The target was a DUF4391 domain-containing protein from Clostridiaceae: MFNLPPDYEVNKKFDIKMFTTSQLTPKEKKYFKDNVVQIELKYQITGEDIASFIDEEHNCQAIMFFEVEVKDLKSAKTIGEIIQRVVKPLVVIRFFDFKGMERYCFAYKRLNKLDNTQIVIDEIIFTPISSIFLQNETKELISKYLDFDEVKNKVNKLFFYYEMFSKAAVISNRAYFFGYRGVLSSNIFYDLDTMKLLTRLFREIEGFEREKSIANTTAEKAQINMKIKNTIDKINKLTE

The starting binder was a nanobody, numbered sequentially along its chain: EVQLVESGGGLVQAGGSLRLSCVASGIILSEFWVAWYRQPPGNERDWVATILNGSTSYADSVKGRFTVSRDNAKNTLYLQMNSLEPEDTATYYCWDMLRLIWGQGTLVTVSS

Folding the sequences together gives this model.
Amino acid sequence: MFNLPPDYEVNKKFDIKMFTTSQLTPKEKKYFKDNVVQIELKYQITGEDIASFIDEEHNCQAIMFFEVEVKDLKSAKTIGEIIQRVVKPLVVIRFFDFKGMERYCFAYKRLNKLDNTQIVIDEIIFTPISSIFLQNETKELISKYLDFDEVKNKVNKLFFYYEMFSKAAVISNRAYFFGYRGVLSSNIFYDLDTMKLLTRLFREIEGFEREKSIANTTAEKAQINMKIKNTIDKINKLTE
Amino acid sequence: EVQLVESGGGLVQAGGSLRLSCVASGIILSEFWVAWYRQPPGNERDWVATILNGSTSYADSVKGRFTVSRDNAKNTLYLQMNSLEPEDTATYYCWDMLRLIWGQGTLVTVSS
């Protein structure tokens, strides 16, 4: 997983019921128990080689890397949202199923300033479903840009995680523009505000794609396509 | 230095109650992802209960009988154990899941 240093290896399997806390509805608990086969903490980035980040909204003392086996990857979005909502540290989740398919989950989340037990998920990203065993473009891009040595922003754990998050967002949205490899190779990942802008622009594209899917006329679709193009132009300008 | 110290174990008759404590030092307990585990004689450690981001979960074998709670002013986690059964006999451990550290354990013996 991301060629993480062996010193961060944990390999601890958790009882699934640890995650079905009182914060979940009965429907959520049932869905979680029905779809999750196994949860394992594979790696944990700790210590101060990559500094902790602590302020009013963040308590980033670790980055946790889970592997979660599910019965079907269609459940990964719901299961990933549940795990990200109940686990306070920064979490990367590798979902996989019996069919040999995988998908990764990342979340930018913060603590509510008035109640630090409340997690606010600002953004959540799921990478495309791809084969574990067969070579594919998603696996190639993840290896090239998200491996531990390829994540260059090691100022602190929040910035390290957000570079992974932002690159995962680019990889997941690469179908929208030709310049995605240029963005992945750029220096924008050294600046948190630029990374936040990037992920916001991808969220805007997703919103426009949903509007287009329910649009009734060619004229409506053309107007939405122009908004998408303008947003892509903004993304490309971030790499200048 | 981070330390977890359990206390409150002892000998109790079946049907009785005990309250275990886990006192944390070197960390703020409200930021603490903690689980209670127990190790019955001659067996592996089994998960008992968790506080995860202010919310609780329990193993089926203890649900409805055990309650985990927290006192932030005393930096202390509690496990209230009611309706104790001989199969609850074990050494009980507090575990910090963020730092992967254990307390020393406290022995609970439930007699018939």

The site spanned helices, strands and loops of the target, with a hydrophobic patch around Phe14, Phe19, Met64 and Phe66. The nanobody's Trp33, in CDR1, rested on this patch. CDR2 lay against target residues including Met18, Thr21 and Val86, while CDR3 reached the target's Val10, Gln44 and Gln61. All structures and outcomes described here were predicted by a model, and none was checked by experiment.

Round 1 put glycine in place of Met97 in CDR3, and computed binding went up. The methionine had packed against the target's Phe14, whereas glycine only grazed target Gln44 and Met64, and the binder's Trp33 lost its contact with target Val87. These contacts did not explain the gain, though glycine may have let the loop adopt a more comfortable shape. This variant became the incumbent, the best design so far and the basis for further mutation.

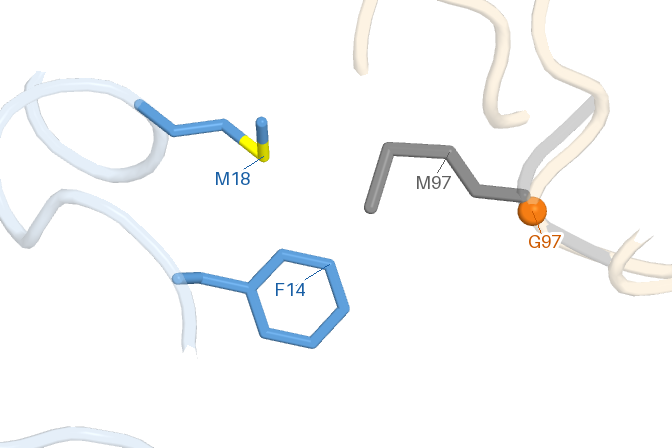
Glycine in place of Met97 near target Phe14 and Met18, with the old residue gray, the new one orange and the target's residues blue. Here and below, any dashes link polar atoms that lie close in one sampled model; the discussion ignores those that don't recur across predictions.

Round 2 combined tyrosine in place of Arg99 with glutamate in place of Leu100, and the pair ranked lower. Both arginine and tyrosine at position 99 merely brushed the target. Leu100 had packed against target Val10 and Gln44, and glutamate kept only Val10. A charge beside valine may have been a poor exchange for leucine, but neither mutation was isolated, and both were dropped.

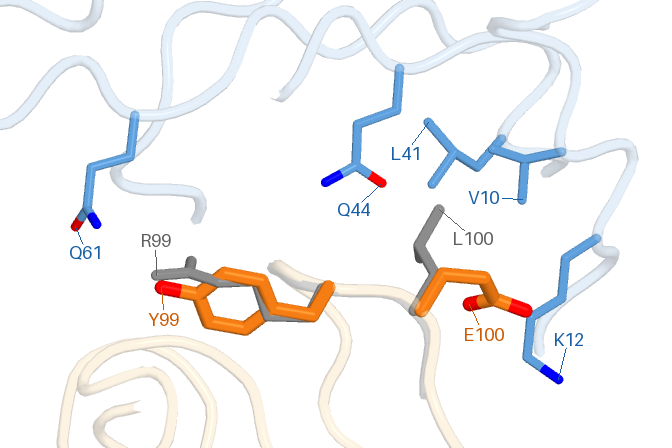
Tyrosine in place of Arg99 and glutamate in place of Leu100, with target Val10, Gln44 and Gln61.

In round 3, methionine in place of Leu98 gave a predicted loss. This CDR3 position kept its backbone hydrogen bond to target Gln44 and its packing against Gln61, and methionine also reached target Ala62 and Pro89. Touching more of the target was not enough, perhaps because a flexible side chain costs more to hold still. Leucine stayed.

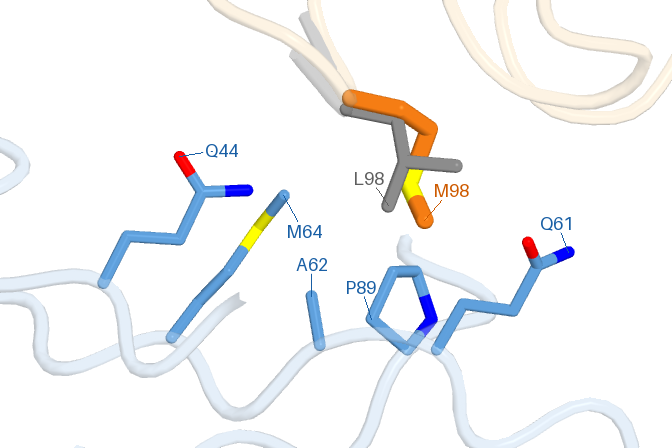
Methionine in place of Leu98, among target Gln44, Gln61, Ala62 and Pro89.

Round 4 introduced serine in place of Thr56 and tyrosine in place of Leu100, and predicted affinity fell sharply. In CDR2, Thr56 had shared a backbone-to-backbone hydrogen bond with target Ser22, but serine made no lasting contact. Tyrosine kept target Val10 and lost Gln44. Elsewhere, the binder's Asn53 and Trp95 stopped packing against target Thr117 and Lys12, respectively. The interface seemed to loosen broadly, through either mutation or both, and the incumbent stood.

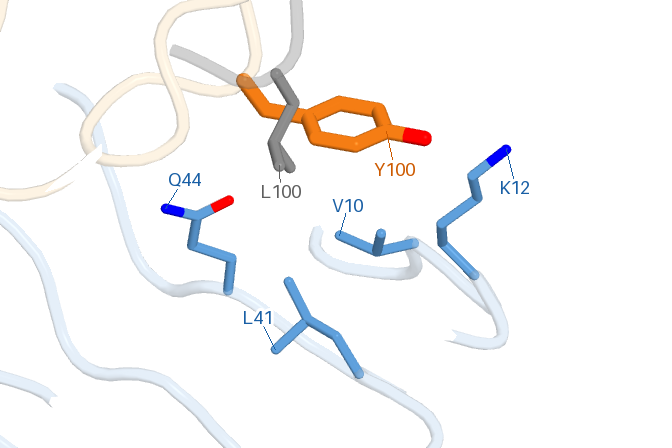
Tyrosine in place of Leu100, beside target Val10, Lys12, Leu41 and Gln44.

Round 5 altered CDR1 with threonine in place of Ile28 and isoleucine in place of Phe32, a combination favored by the calculation. Position 28 had no steady contact before or after. Isoleucine retained phenylalanine's packing against target Lys88 and Pro89 but gave up Met64. A smaller hydrophobic side chain may have suited that target loop, or threonine may have suited a position off the interface. Both mutations entered the incumbent, their contributions unresolved.

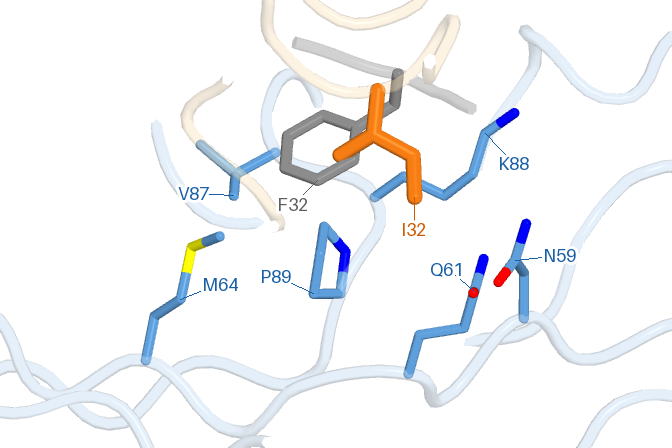
Isoleucine in place of Phe32, near target Met64, Lys88 and Pro89.

With tyrosine in place of both Leu52 and Trp95, round 6 ranked far lower. Leu52 had nestled against target Phe19, Thr21 and Val86, and Trp95 against target Lys12 and Phe14. The variant could not be placed reliably, so its contacts were unknown. Tyrosine might have crowded the first spot or covered the second less well. Neither mutation was kept.

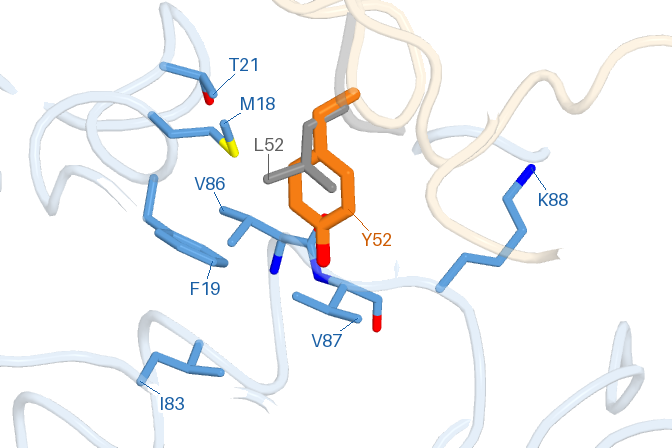
Tyrosine in place of Leu52, overlaid on the earlier design's pose near target Phe19, Thr21 and Val86.

Round 7 tried glutamate in place of Leu98, and computed binding went down steeply. Leucine had offered a backbone hydrogen bond to target Gln44 and packing against Gln61, while the variant yielded no trustworthy arrangement. One plausible cause was the cost of stripping water from a carboxylate where a nonpolar side chain had sat. The incumbent was unchanged.

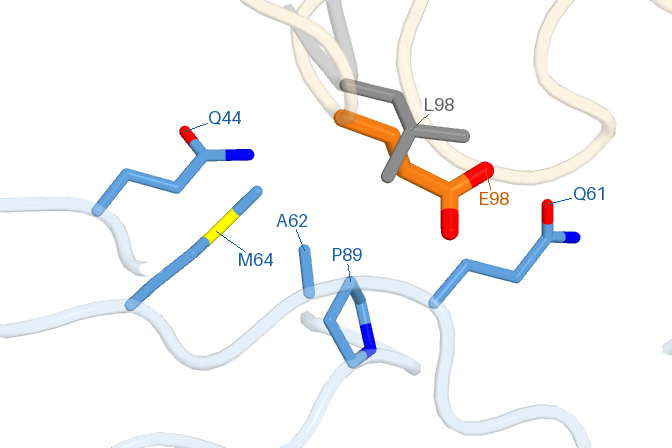
Glutamate in place of Leu98, with target Gln44, Gln61, Met64 and Pro89.

Glycine in place of Ser55, in round 8, brought a predicted gain. Serine had packed against target Thr21 and Gln23 and hydrogen-bonded to the latter. Glycine only skimmed that loop, but the binder's neighboring Thr56 gained a further hydrogen bond from its backbone to target Ser22. Glycine's freedom may have let the CDR2 backbone settle better against the target. The mutation was carried forward.

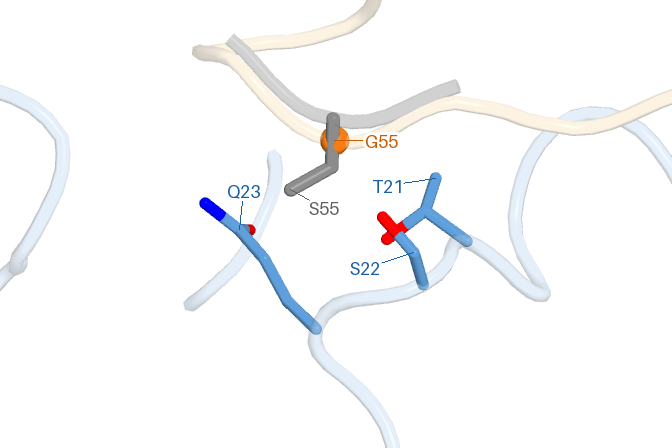
Glycine in place of Ser55, alongside target Thr21, Ser22 and Gln23.

Round 9 put isoleucine in place of Ser57 and was strongly disfavored by the calculation. Serine had hydrogen-bonded to the backbone of target Met18 while fitting against Met18 and Thr21. No dependable pose emerged for the variant. Isoleucine lacks a hydroxyl and adds branched bulk, so a lost bond, crowding or both could have been responsible. Serine was retained.

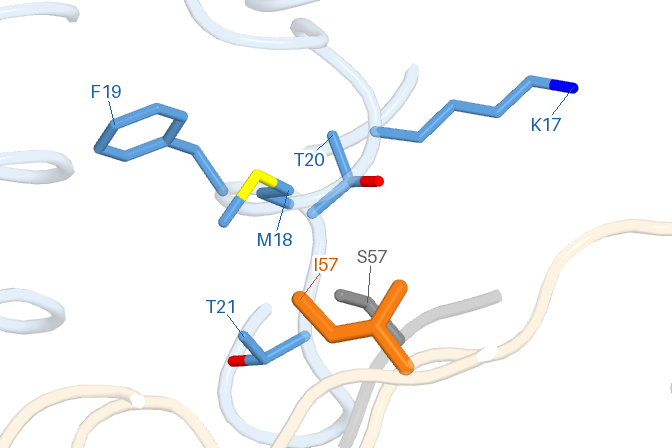
Isoleucine in place of Ser57, beside the target stretch from Lys17 to Thr21.

In round 10, serine in place of Leu98 produced a large predicted loss. The backbone hydrogen bond to target Gln44 survived, but packing against Gln61 disappeared, and a new hydrogen bond from the binder's Asn53 to the backbone of target Arg85 did not compensate. Together with methionine and glutamate, this suggested that the position needed both the nonpolar character and the shape of leucine, which stayed.

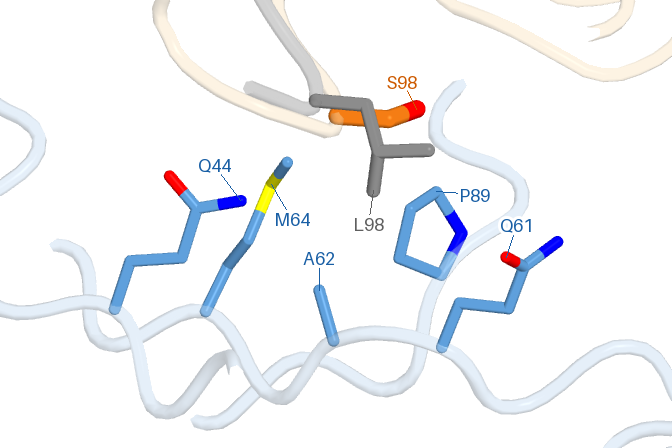
Serine in place of Leu98, near target Gln44, Gln61 and Ala62.

Round 11 paired aspartate in place of Thr50 with serine in place of Leu52, and predicted affinity fell a long way. Thr50 had leaned on target Met18, and Leu52 on target Phe19, Thr21, Val86 and Val87. The variant's position on the target was uncertain. Both mutations made a largely hydrophobic contact surface more polar, a likely cause that could not be assigned to either alone. The pair was discarded.

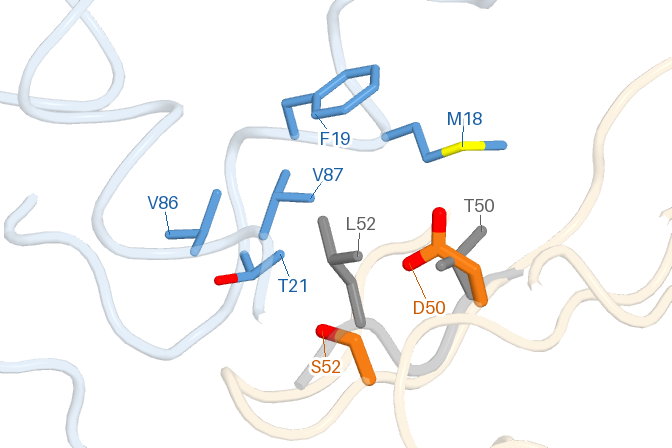
Aspartate in place of Thr50 and serine in place of Leu52, superimposed on the earlier pose with target Met18, Phe19 and Val86.

Lysine in place of Gly55 and leucine in place of Ser57 came together in round 12, and the design ranked much lower. The model found no convincing way to seat it. Lysine removed glycine's flexibility beside the target's Thr21 to Gln23 loop, and leucine removed the hydroxyl suited to bonding with the backbone of target Met18. Either could have mattered, and the incumbent remained.

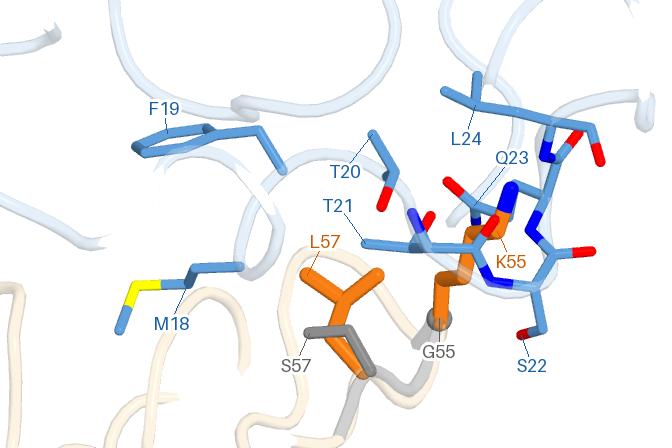
Lysine in place of Gly55 and leucine in place of Ser57, laid onto the earlier pose beside target Met18, Thr21 and Gln23.

Round 13 put lysine in place of Arg99, leaving computed binding about level. Arginine had only brushed target Gln61, and lysine made no persistent contact. The binder's Asn53 picked up packing against target Ile119, while its Ile32 lost target Lys88. A swap that preserved charge at the interface's edge apparently mattered little, and arginine was kept.

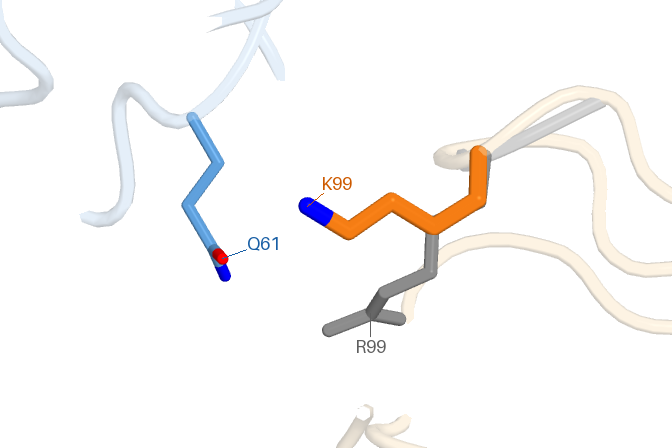
Lysine in place of Arg99, near target Gln61.

In round 14, glycine in place of Ser57 sent computed binding far down. The hydrogen bond and packing with target Met18 vanished, leaving a faint touch on Thr21. Since glycine adds no bulk, crowding could not explain all the results here. The missing hydroxyl, common to the isoleucine, leucine and glycine variants, was the likelier cause. Ser57 remained.

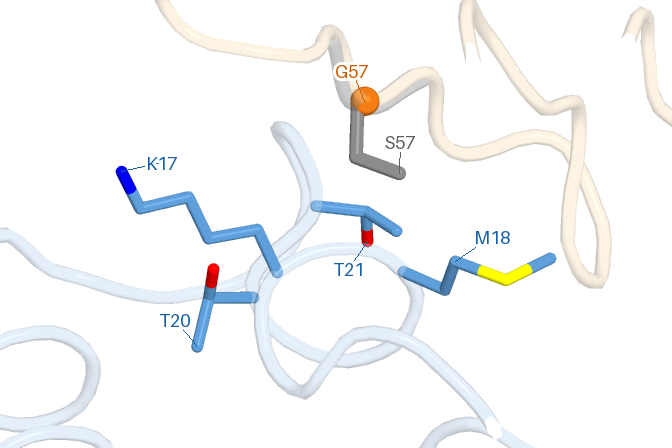
Glycine in place of Ser57, with target Lys17, Met18, Thr20 and Thr21.

Round 15 brought arginine in place of Asn53 and phenylalanine in place of Leu100, and the calculation heavily disfavored them. Asn53 had packed against target Lys88 and Thr117, hydrogen-bonded to Thr117's backbone, and used its own backbone to bond with target Gln23. Leu100 had rested on target Val10 and Gln44. With no reliable pose for the variant, repulsion between arginine and target Lys88, or a poorly fitting ring at binder position 100, could only be conjectured. Neither mutation was adopted.

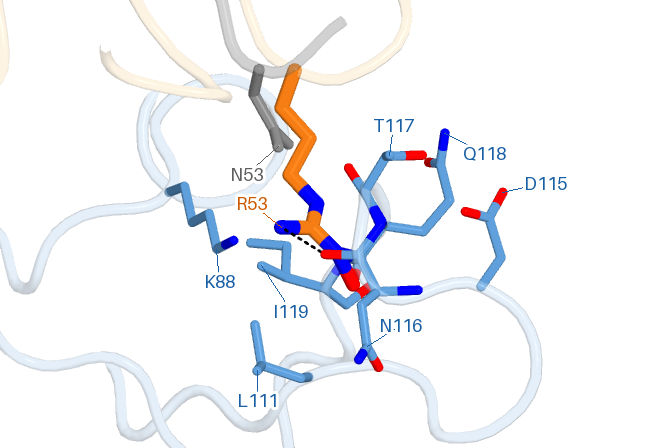
Arginine in place of Asn53, near target Lys88, Thr117 and Ile119.

The best design was therefore the incumbent from round 8, with threonine in place of Ile28, isoleucine in place of Phe32, and glycine in place of both Ser55 and Met97. It ranked far higher than the start, and its interface was predicted with confidence.

Its sequence was: EVQLVESGGGLVQAGGSLRLSCVASGITLSEIWVAWYRQPPGNERDWVATILNGGTSYADSVKGRFTVSRDNAKNTLYLQMNSLEPEDTATYYCWDGLRLIWGQGTLVTVSS

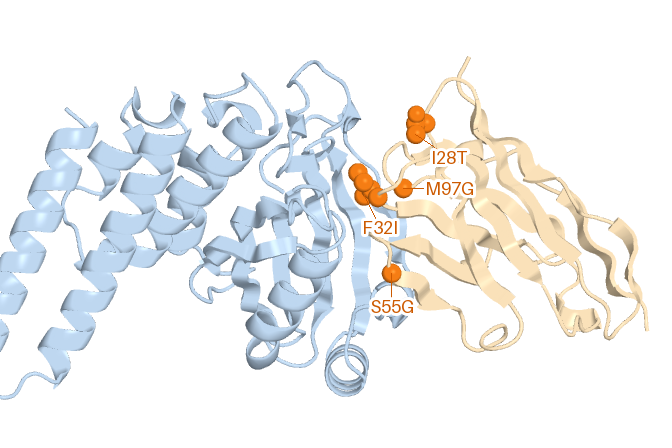
The whole final complex, with the target pale blue, the binder pale orange and the side chains that differ from the start as orange spheres.

Overall, the predictions favored a binder that covered the target's hydrophobic surface with aromatic and aliphatic side chains. Trp33 lay on the central patch, Trp95 on target Lys12 and Phe14, and Thr50 and Leu52 across target Met18, Phe19, Val86 and Val87. In the framework, Trp47 packed against target Asp15, Lys17 and Met18, and Asp60 formed a salt bridge with that lysine. Trp33, Trp47 and Asp60 were never mutated, so their importance was inferred from contacts alone.

The clearest predicted preferences were for a small hydroxyl side chain at binder position 57, leucine at 98, and glycine at 55 and 97. Evidence for Ile32, Thr50, Leu52, Asn53, Thr56, Trp95 and Leu100 was less direct, because it came from paired mutations. The calculation disfavored removing the Ser57 hydroxyl, putting polar or charged groups where leucines had packed, and combinations that replaced those leucines with aromatic rings.